# Side-chain swaps in a minibinder against Sfp

The target is the 4'-phosphopantetheinyl transferase Sfp from Flavobacteriaceae.

Target sequence: MTAVYYTKCEQLPSHSFEKGVSLLPKKMQERLRKYTRWQDAHSFLYGKLLLKEAISQFGYNESLECLQKNKYGKPYFVNSDFGFNISHSGEYIVCAISTDEKQNLGIDIEEIKPLIMEGFKKVFSIEEKKQIKTYDNFYTFWTRKEAIVKADGRGLYIPLNTINTLSLSVMLENKKYNLYPVDIDENYIIYMATSISLEKDIQCFYQQPIQCIH

Starting binder: MRTITSGDYYDDTEPTDDPPDPDAHITAVLLEDDPDDPLSTWRMTDPDGNEREATFFEDRGKWRLIE

Backbone model:
């Protein structure tokens, strides 16, 4: 079973924000209070609560207090029966969760924005560069690479130019990854990556992790 | 002096202004400031203490390894 949960990171009324904060572990509450921008505090809150909701929807009860990081910084739960990965861009936070892929699950979301493409000559393979004519093309290959790096779990030690993403079946070193497009908003490119083969259609669920009660 | 931590890369719901975790974070230190180049060169240290030069791109406070 594999799904993507997503939310919009909108500014909350003060009482709803404080209610949401109270649902976090104390250490996370303390960390959240150090952020000076409301956007950062809201992104942190929504991200943690979206993860908590996704875990609950999958029928699990892992506490955010038990969240760990590997030596490369990838978050995980010890001995869990599911994998997860989170990404944020623009107004959205996305959380992939899977009982089929417990270790090599990655997701990346990128808002489509104008940029100077010439500065990225080192990012893409020769074959990929030939296919990049638009910003959509650029973010398609970029987001695919990021999803695979996040699935691999070594992060900053995997250069993007070593990953060729012309196909949705991609080799990184001696390991095969599969890429799945995720459609939420036409102004965003989203890809999920796994080391196992999944069903072609990935269901997406909008969640408000802090339920607005009238 | 600018630094990048591995936590900023993986949990991009966390702000880039978080203090680095000295026990779990991988760091990159800016080697040369070039305002005319959208890419920058950094010294990166892996968890095993190996150093290499790396090229990073910054996008709205998120840093990405290019090579």
């Amino acid at each position: 079973m594999t799904a993507v949960y997503y939310t919009k990171c909108e500014q909350l009324p003060s009482h709803s924000f404080e209610k949401g904060v109270s649902l976090l572990p104390k250490k996370m509450q303390e960390r959240l209070r150090k952020y000076t921008r409301w956007q950062d505090a809201h992104s942190f809150l929504y991200g943690k609560l979206l993860l908590k909701e996704a875990i609950s929807q999958f029928g699990y009860n892992e506490s955010l207090e038990c969240l760990q990081k590997n030596k490369y910084g990838k978050p995980y739960f010890v001995n869990s029966d599911f994998g997860f990965n989170i990404s944020h861009s623009g107004e959205y936070i996305v959380c992939a969760i899977s009982t089929d892929e417990k270790q090599n699950l990655g997701i990346d979301i990128e808002e489509i924005k104008p940029l100077i493409m010439e500065g990225f000559k080192k990012v893409f393979s020769i074959e990929e560069k030939k296919q990049i004519k638009t910003y959509d093309n650029f973010y398609t290959f970029w987001t695919r690479k990021e999803a695979i790096v996040k699935a691999d779990g070594r992060g900053l030690y995997i250069p993007l130019n070593t990953i060729n993403t012309l196909s949705l079946s991609v080799m990184l070193e001696n390991k095969k990854y599969n890429l799945y497009p995720v459609d939420i908003d036409e102004n965003y490119i989203i890809y999920m990556a796994t080391s196992i083969s999944l069903e072609k259609d990935i269901q997406c669920f909008y969640q408000q992790p802090i339920q607005c009660i009238h | 002096m600018r630094t990048i931590t591995s936590g900023d890369y993986y949990d991009d719901t966390e702000p880039t202004d978080d203090p680095p975790d000295p026990d779990a974070h991988i760091t990159a230190v800016l080697l040369e400031d070039d305002p005319d180049d959208p890419l920058s060169t950094w010294r990166m240290t892996d968890p095993d203490g190996n150093e290499r030069e790396a090229t990073f791109f910054e996008d709205r406070g998120k840093w990405r390894l290019i090579e």

All structures here are modeled, so read every effect on binding as a prediction, not a measurement.

1. Y10W, applied to the starting binder, yields looser predicted binding. Binder Y10, in the helix, rests against target G73, K74, P75 and K150 and hydrogen bonds to the target backbone at V149, G153 and G155. Tryptophan is larger and lacks the hydroxyl, so it may not fit the same way in this binder. The variant cannot be placed reliably on the target, which leaves its contacts unknown.

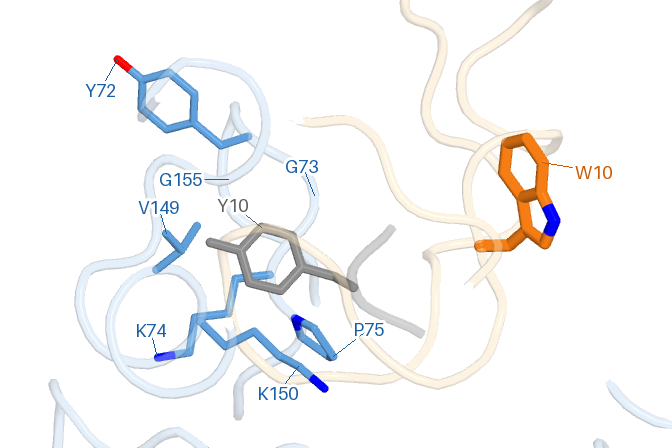
Y10W laid onto the earlier pose near target G73, K74, P75 and K150, with the old side chain gray, the new one orange and target residues blue. Throughout, dashed lines are the polar contacts of just the one model drawn; a bond that most other predictions lack is treated as absent in the text.

2. Relative to the start, F56R with R64E is predicted to bind worse. Binder F56, in the fourth strand, touches target L156, while binder R64, in the fifth, lies against target W142 and forms salt bridges with E110 and E146. No dependable pose emerges. Either swap could be responsible, since one puts a charge beside a leucine and the other points an acid at two acids.

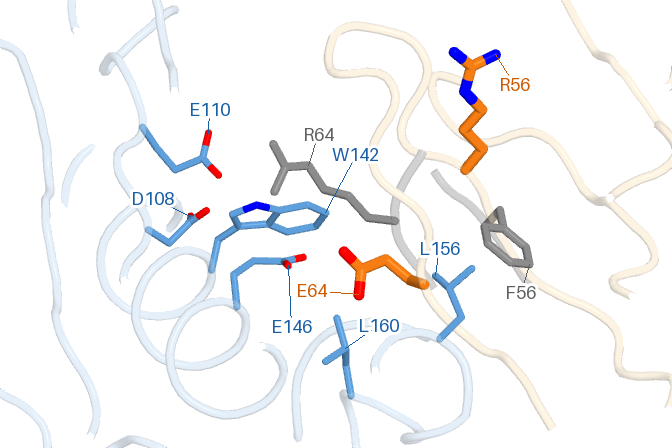
F56R and R64E with target E110, W142, E146 and L156.

3. D11S with I66L is expected to leave the binder holding the target less tightly. Binder D11, in the helix, pairs with target K48, a salt bridge that neutral serine cannot make. Binder I66, in the fifth strand, fits against target K122 and V123, where leucine's different branching may matter. The new arrangement is too uncertain to tell these effects apart.

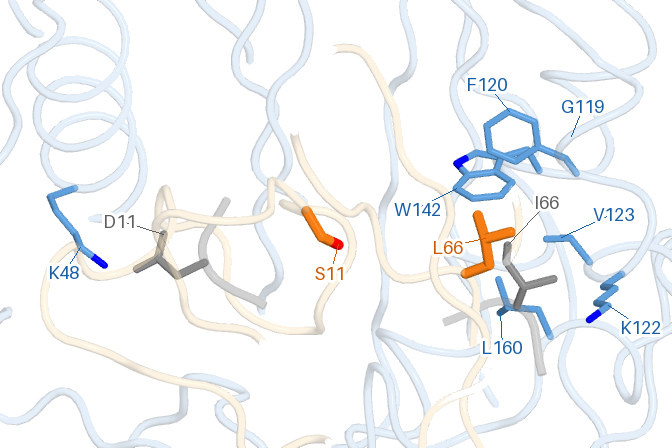
D11S and I66L with target K48, K122 and V123.

4. With Y10W and D12K, the modeled complex seems more loosely bound. Binder D12, in the loop after the helix, hydrogen bonds to target S87 and the backbone of H88, but sits near the like charge of target D108. Lysine could ease that repulsion, though perhaps at the cost of the hydrogen bonds. The pose is unresolved, and because Y10W already fares worse alone, the effect of D12K is unclear.

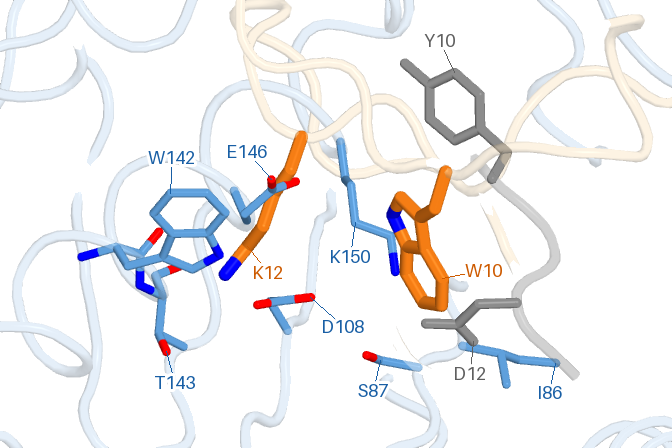
Y10W and D12K laid onto the earlier pose near target S87, D108, E146 and K150.

5. Y10Q and K62T together yield a looser binder in the prediction. Glutamine can hydrogen bond but has no ring to lay against target G73, K74 and P75. Binder K62, in the fifth strand, only grazes target H88 and E110, so the lost ring is the likelier cause, although there is no trustworthy pose to check. The start remains the best design so far.

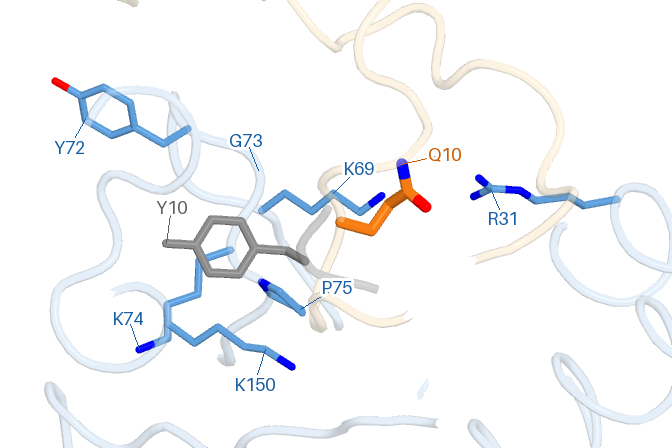
Y10Q laid onto the earlier pose near target G73, K74, P75 and K150.

6. Relative to the start, I4Y with Y10W is predicted to bind far better. Binder I4, in the first strand, has no lasting target contact, whereas Y4 reaches target L156. Binder W10 covers the same target residues as the tyrosine did, but trades three backbone hydrogen-bond partners for the backbone of target Y72. Binder D8 and D11 gain salt bridges to target R31, while D11 loses its bridge to target K48. Only I4Y separates this from design 1, so Y4 makes the difference when W10 is present, perhaps by adding a hydrophobic anchor. Whether W10 improves on Y10 alongside Y4 is untested. Both swaps are carried forward.

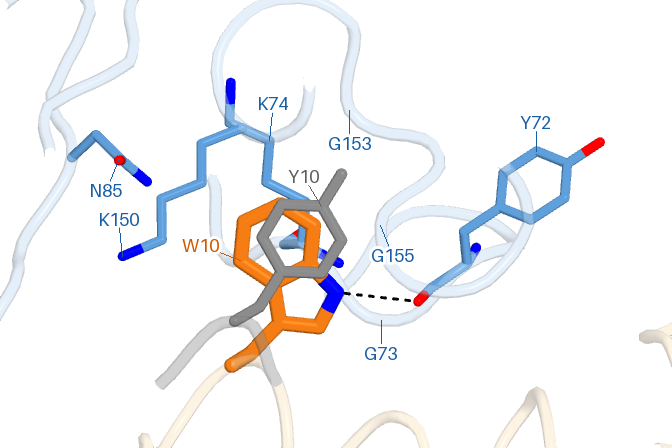
Y10W with target Y72, G73, K74, K150, G153 and G155.

7. W63V is expected to leave the binder gripping the target more tightly than design 6. Binder W63, in the fifth strand, makes no consistent contact, and V63 merely brushes target L156, so direct contacts do not explain the gain. Elsewhere, binder Y9 meets target K150, binder D11 regains target K48, and binder D12 hydrogen bonds to target S87. Valine suits a strand and may help the binder settle against the site. The swap is kept.

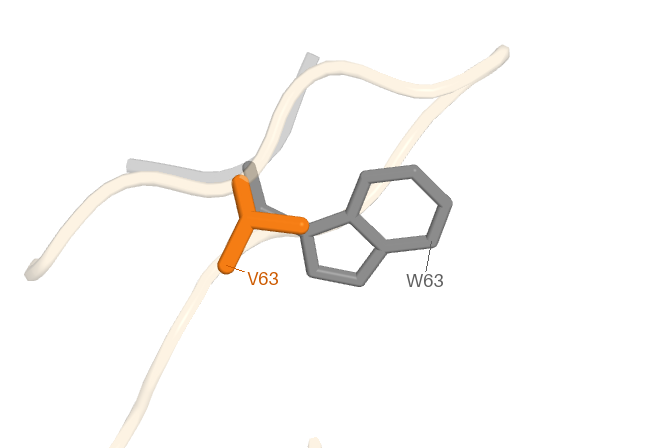
W63V, with no target residue near enough to be drawn.

8. With H25L and V63D, the computed complex seems far more loosely bound than design 7. Binder H25, in a loop, touches target K69, K71, Y72 and G73 and hydrogen bonds to the backbone of N70. Leucine, with no polar group on its side chain, retains only target K71. Binder D63 loses the faint touch on target L156, and aspartate is generally a poor strand former. Both changes may contribute, and neither is kept.

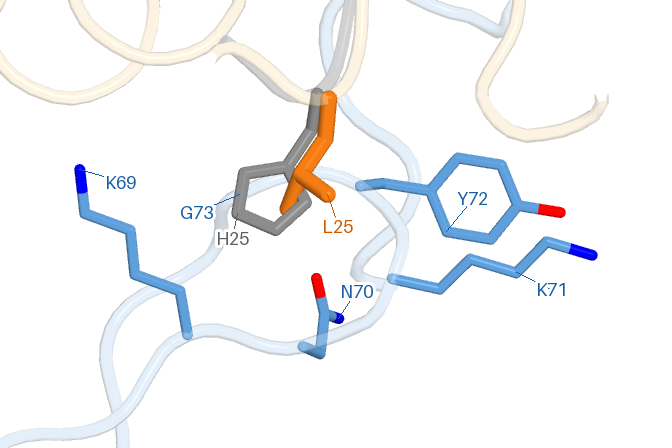
H25L with target K69, N70, K71, Y72 and G73.

9. E14A, applied to design 7, yields much looser predicted binding. Binder E14, in the loop after the helix, lies against target R37 and forms a salt bridge with it. Alanine has neither the reach nor the charge for this, and the variant finds no well-defined position on the target. As a lone swap, it suggests that this acid is an important anchor.

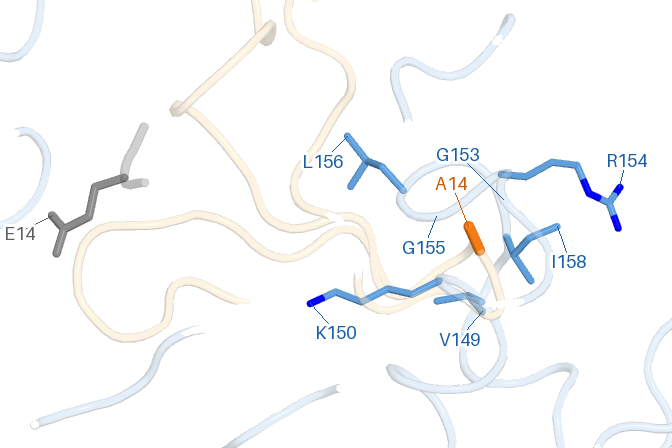
E14A laid onto the earlier pose, with target K150, R154, L156 and I158.

10. Relative to the best design so far, I26L with F56P is predicted to bind far worse. Binder I26, in a loop, touches target Y72, L156 and Y157, and leucine retains the last two. Binder P56 gives up the phenylalanine's contact with target L156 and only skims F120. Proline also removes a backbone hydrogen-bond donor from a strand, making it the more plausible cause, though the pair does not isolate it.

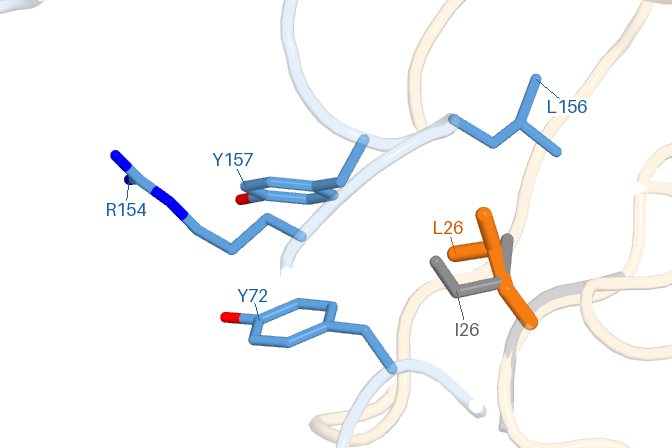
I26L with target Y72, R154, L156 and Y157.

11. S6Y with T13W is expected to leave the binder much less tightly attached. In the helix, binder S6 lightly touches target Y72 and L156, and Y6 leans more fully on L156. Binder T13, in the following loop, sits against target Y35 and D40, whereas W13 hardly reaches Y35. The pose shifts: binder Y4 loses target L156, and binder Y9 loses target E146 and K150. The added bulk apparently displaces more useful contacts than it creates.

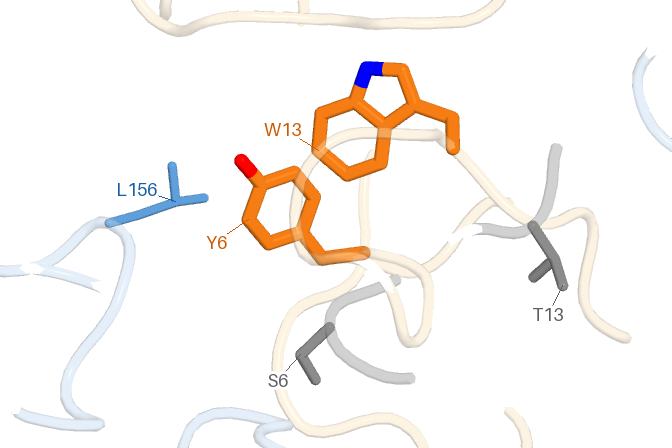
S6Y and T13W with target L156, the old binder laid onto the new pose.

12. With F57D and L65V, the modeled complex seems far more loosely bound. Binder F57, in the fourth strand, nestles against target F120 and W142. Aspartate retains only F120 and brings a charge to an aromatic surface. In the fifth strand, shortening binder L65 preserves its backbone hydrogen bond to target L160 and its contact with P159, but forfeits Y157 and I158. Both swaps thin the hydrophobic packing, which probably explains the result.

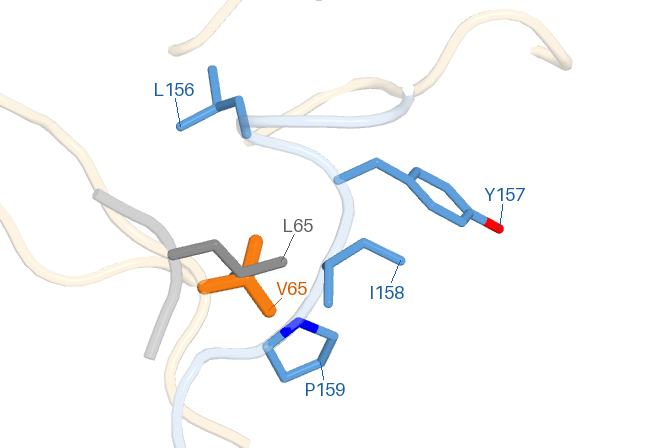
L65V with target L156, Y157, I158 and P159.

13. I26V yields a binder predicted to be about equivalent to the best design so far. One carbon smaller, valine stays against target Y157 but lets go of Y72 and L156. Those two contacts therefore seem dispensable at this position, which adds to the suspicion that proline was the problem in design 10. With no clear gain, design 7 stays in place.

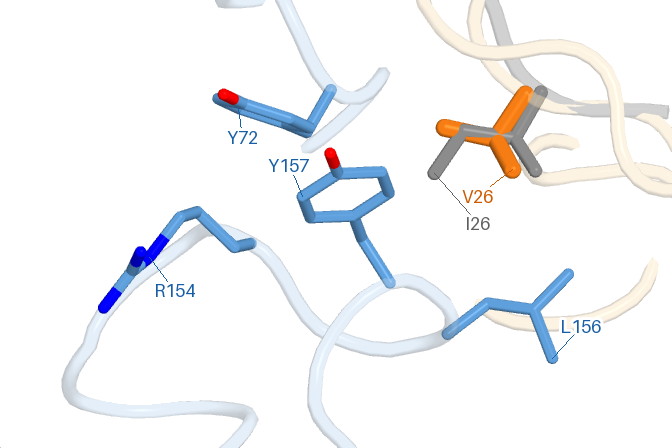
I26V with target Y72, R154, L156 and Y157.

14. Relative to design 7, H25S with F57I is predicted to bind better. Binder S25 touches less of the target than histidine did, but stays against target Y72 and hydrogen bonds to the backbone of K71 in place of N70. Binder I57 retains target F120 and W142 and adds V123. Unlike the earlier L25 and D57, these residues preserve a hydrogen bond at one position and a hydrophobic side chain at the other, which may be why they fare better. Neither can be credited alone, and both are carried forward.

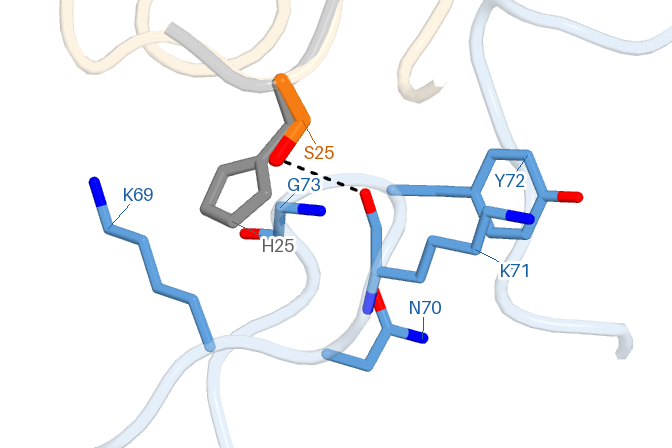
H25S with target K69, N70, K71, Y72 and G73.

15. Y9R with D11W is expected to leave the binder holding on far less tightly than design 14. In the helix, binder Y9 hydrogen bonds to target E146 and rests on K150, G155 and L156. Binder D11 forms salt bridges with target R31 and K48 and touches F44. The swaps add a positive charge and remove a negative one near basic target residues, a likely mismatch, though no reliable pose shows the new contacts.

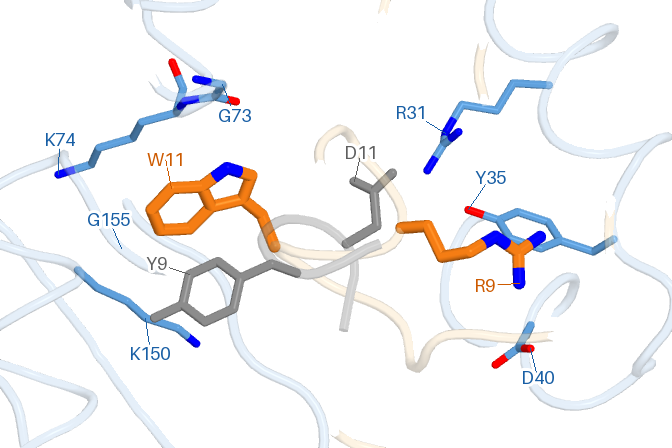
Y9R and D11W laid onto the earlier pose near target R31, Y35, K150 and G155.

16. With G7Q and W10Q, the computed complex seems more loosely bound than design 14. Binder G7, in the helix, hydrogen bonds through its backbone to target R31, whereas Q7 simply lies against it. Binder Q10 still touches target G73, K74 and P75, but loses K150, G153, G155 and the hydrogen bond to Y72. Binder D11 also loses target K48. As in design 5, glutamine looks like a poor substitute for a ring, although both designs include a second swap.

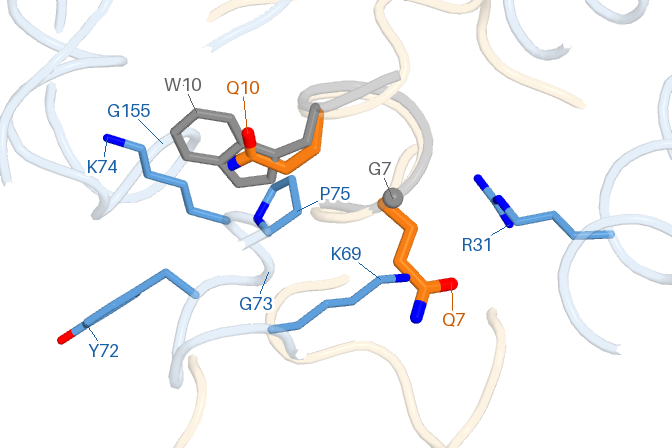
G7Q and W10Q with target R31, Y72, G73, K74 and P75.

The best design overall is design 14, which carries I4Y, Y10W, H25S, F57I and W63V. Its interface is modeled with confidence, and it is predicted to bind far better than the start.

Final binder: MRTYTSGDYWDDTEPTDDPPDPDASITAVLLEDDPDDPLSTWRMTDPDGNEREATFIEDRGKVRLIE

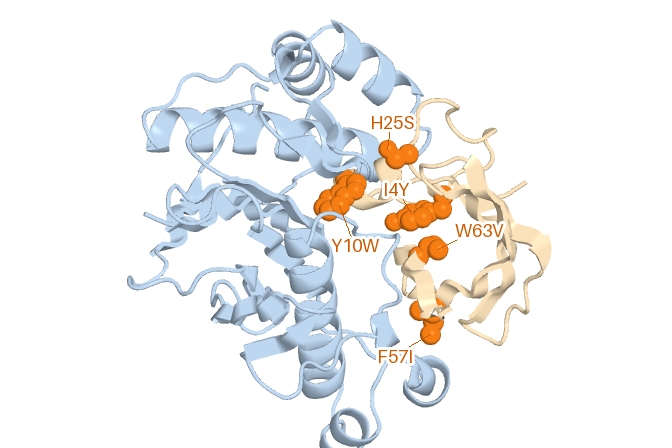
The whole final complex, with the target pale blue, the binder pale orange and the side chains that differ from the start as orange spheres.

Against this target, the predictions favor aromatic residues in and just before the binder's helix. Binder Y4 rests on target L156, binder Y9 reaches target E146 and K150, and binder W10 spans the target surface from G73 to G155, with tryptophan favored only alongside Y4. They also favor acids facing the target's basic residues: binder D11 against target R31 and K48, and especially binder E14 against target R37. Opposite target E146, binder R64 supplies the complementary positive charge.

Elsewhere, the predictions favor hydrophobic side chains at binder positions 26, 56 and 65, facing the target stretch from L156 to P159, and at binder position 57, facing target F120, V123 and W142. Binder position 25 appears to suit a polar side chain that can hydrogen bond to the target backbone, and position 63 does better with valine than tryptophan despite making little contact.

The changes to avoid, judged mostly from paired swaps, are charges on the hydrophobic patches, removal or reversal of salt-bridging charges, glutamine in place of the ring at binder position 10, proline in the fourth strand, and large rings at binder positions 6 and 13 together.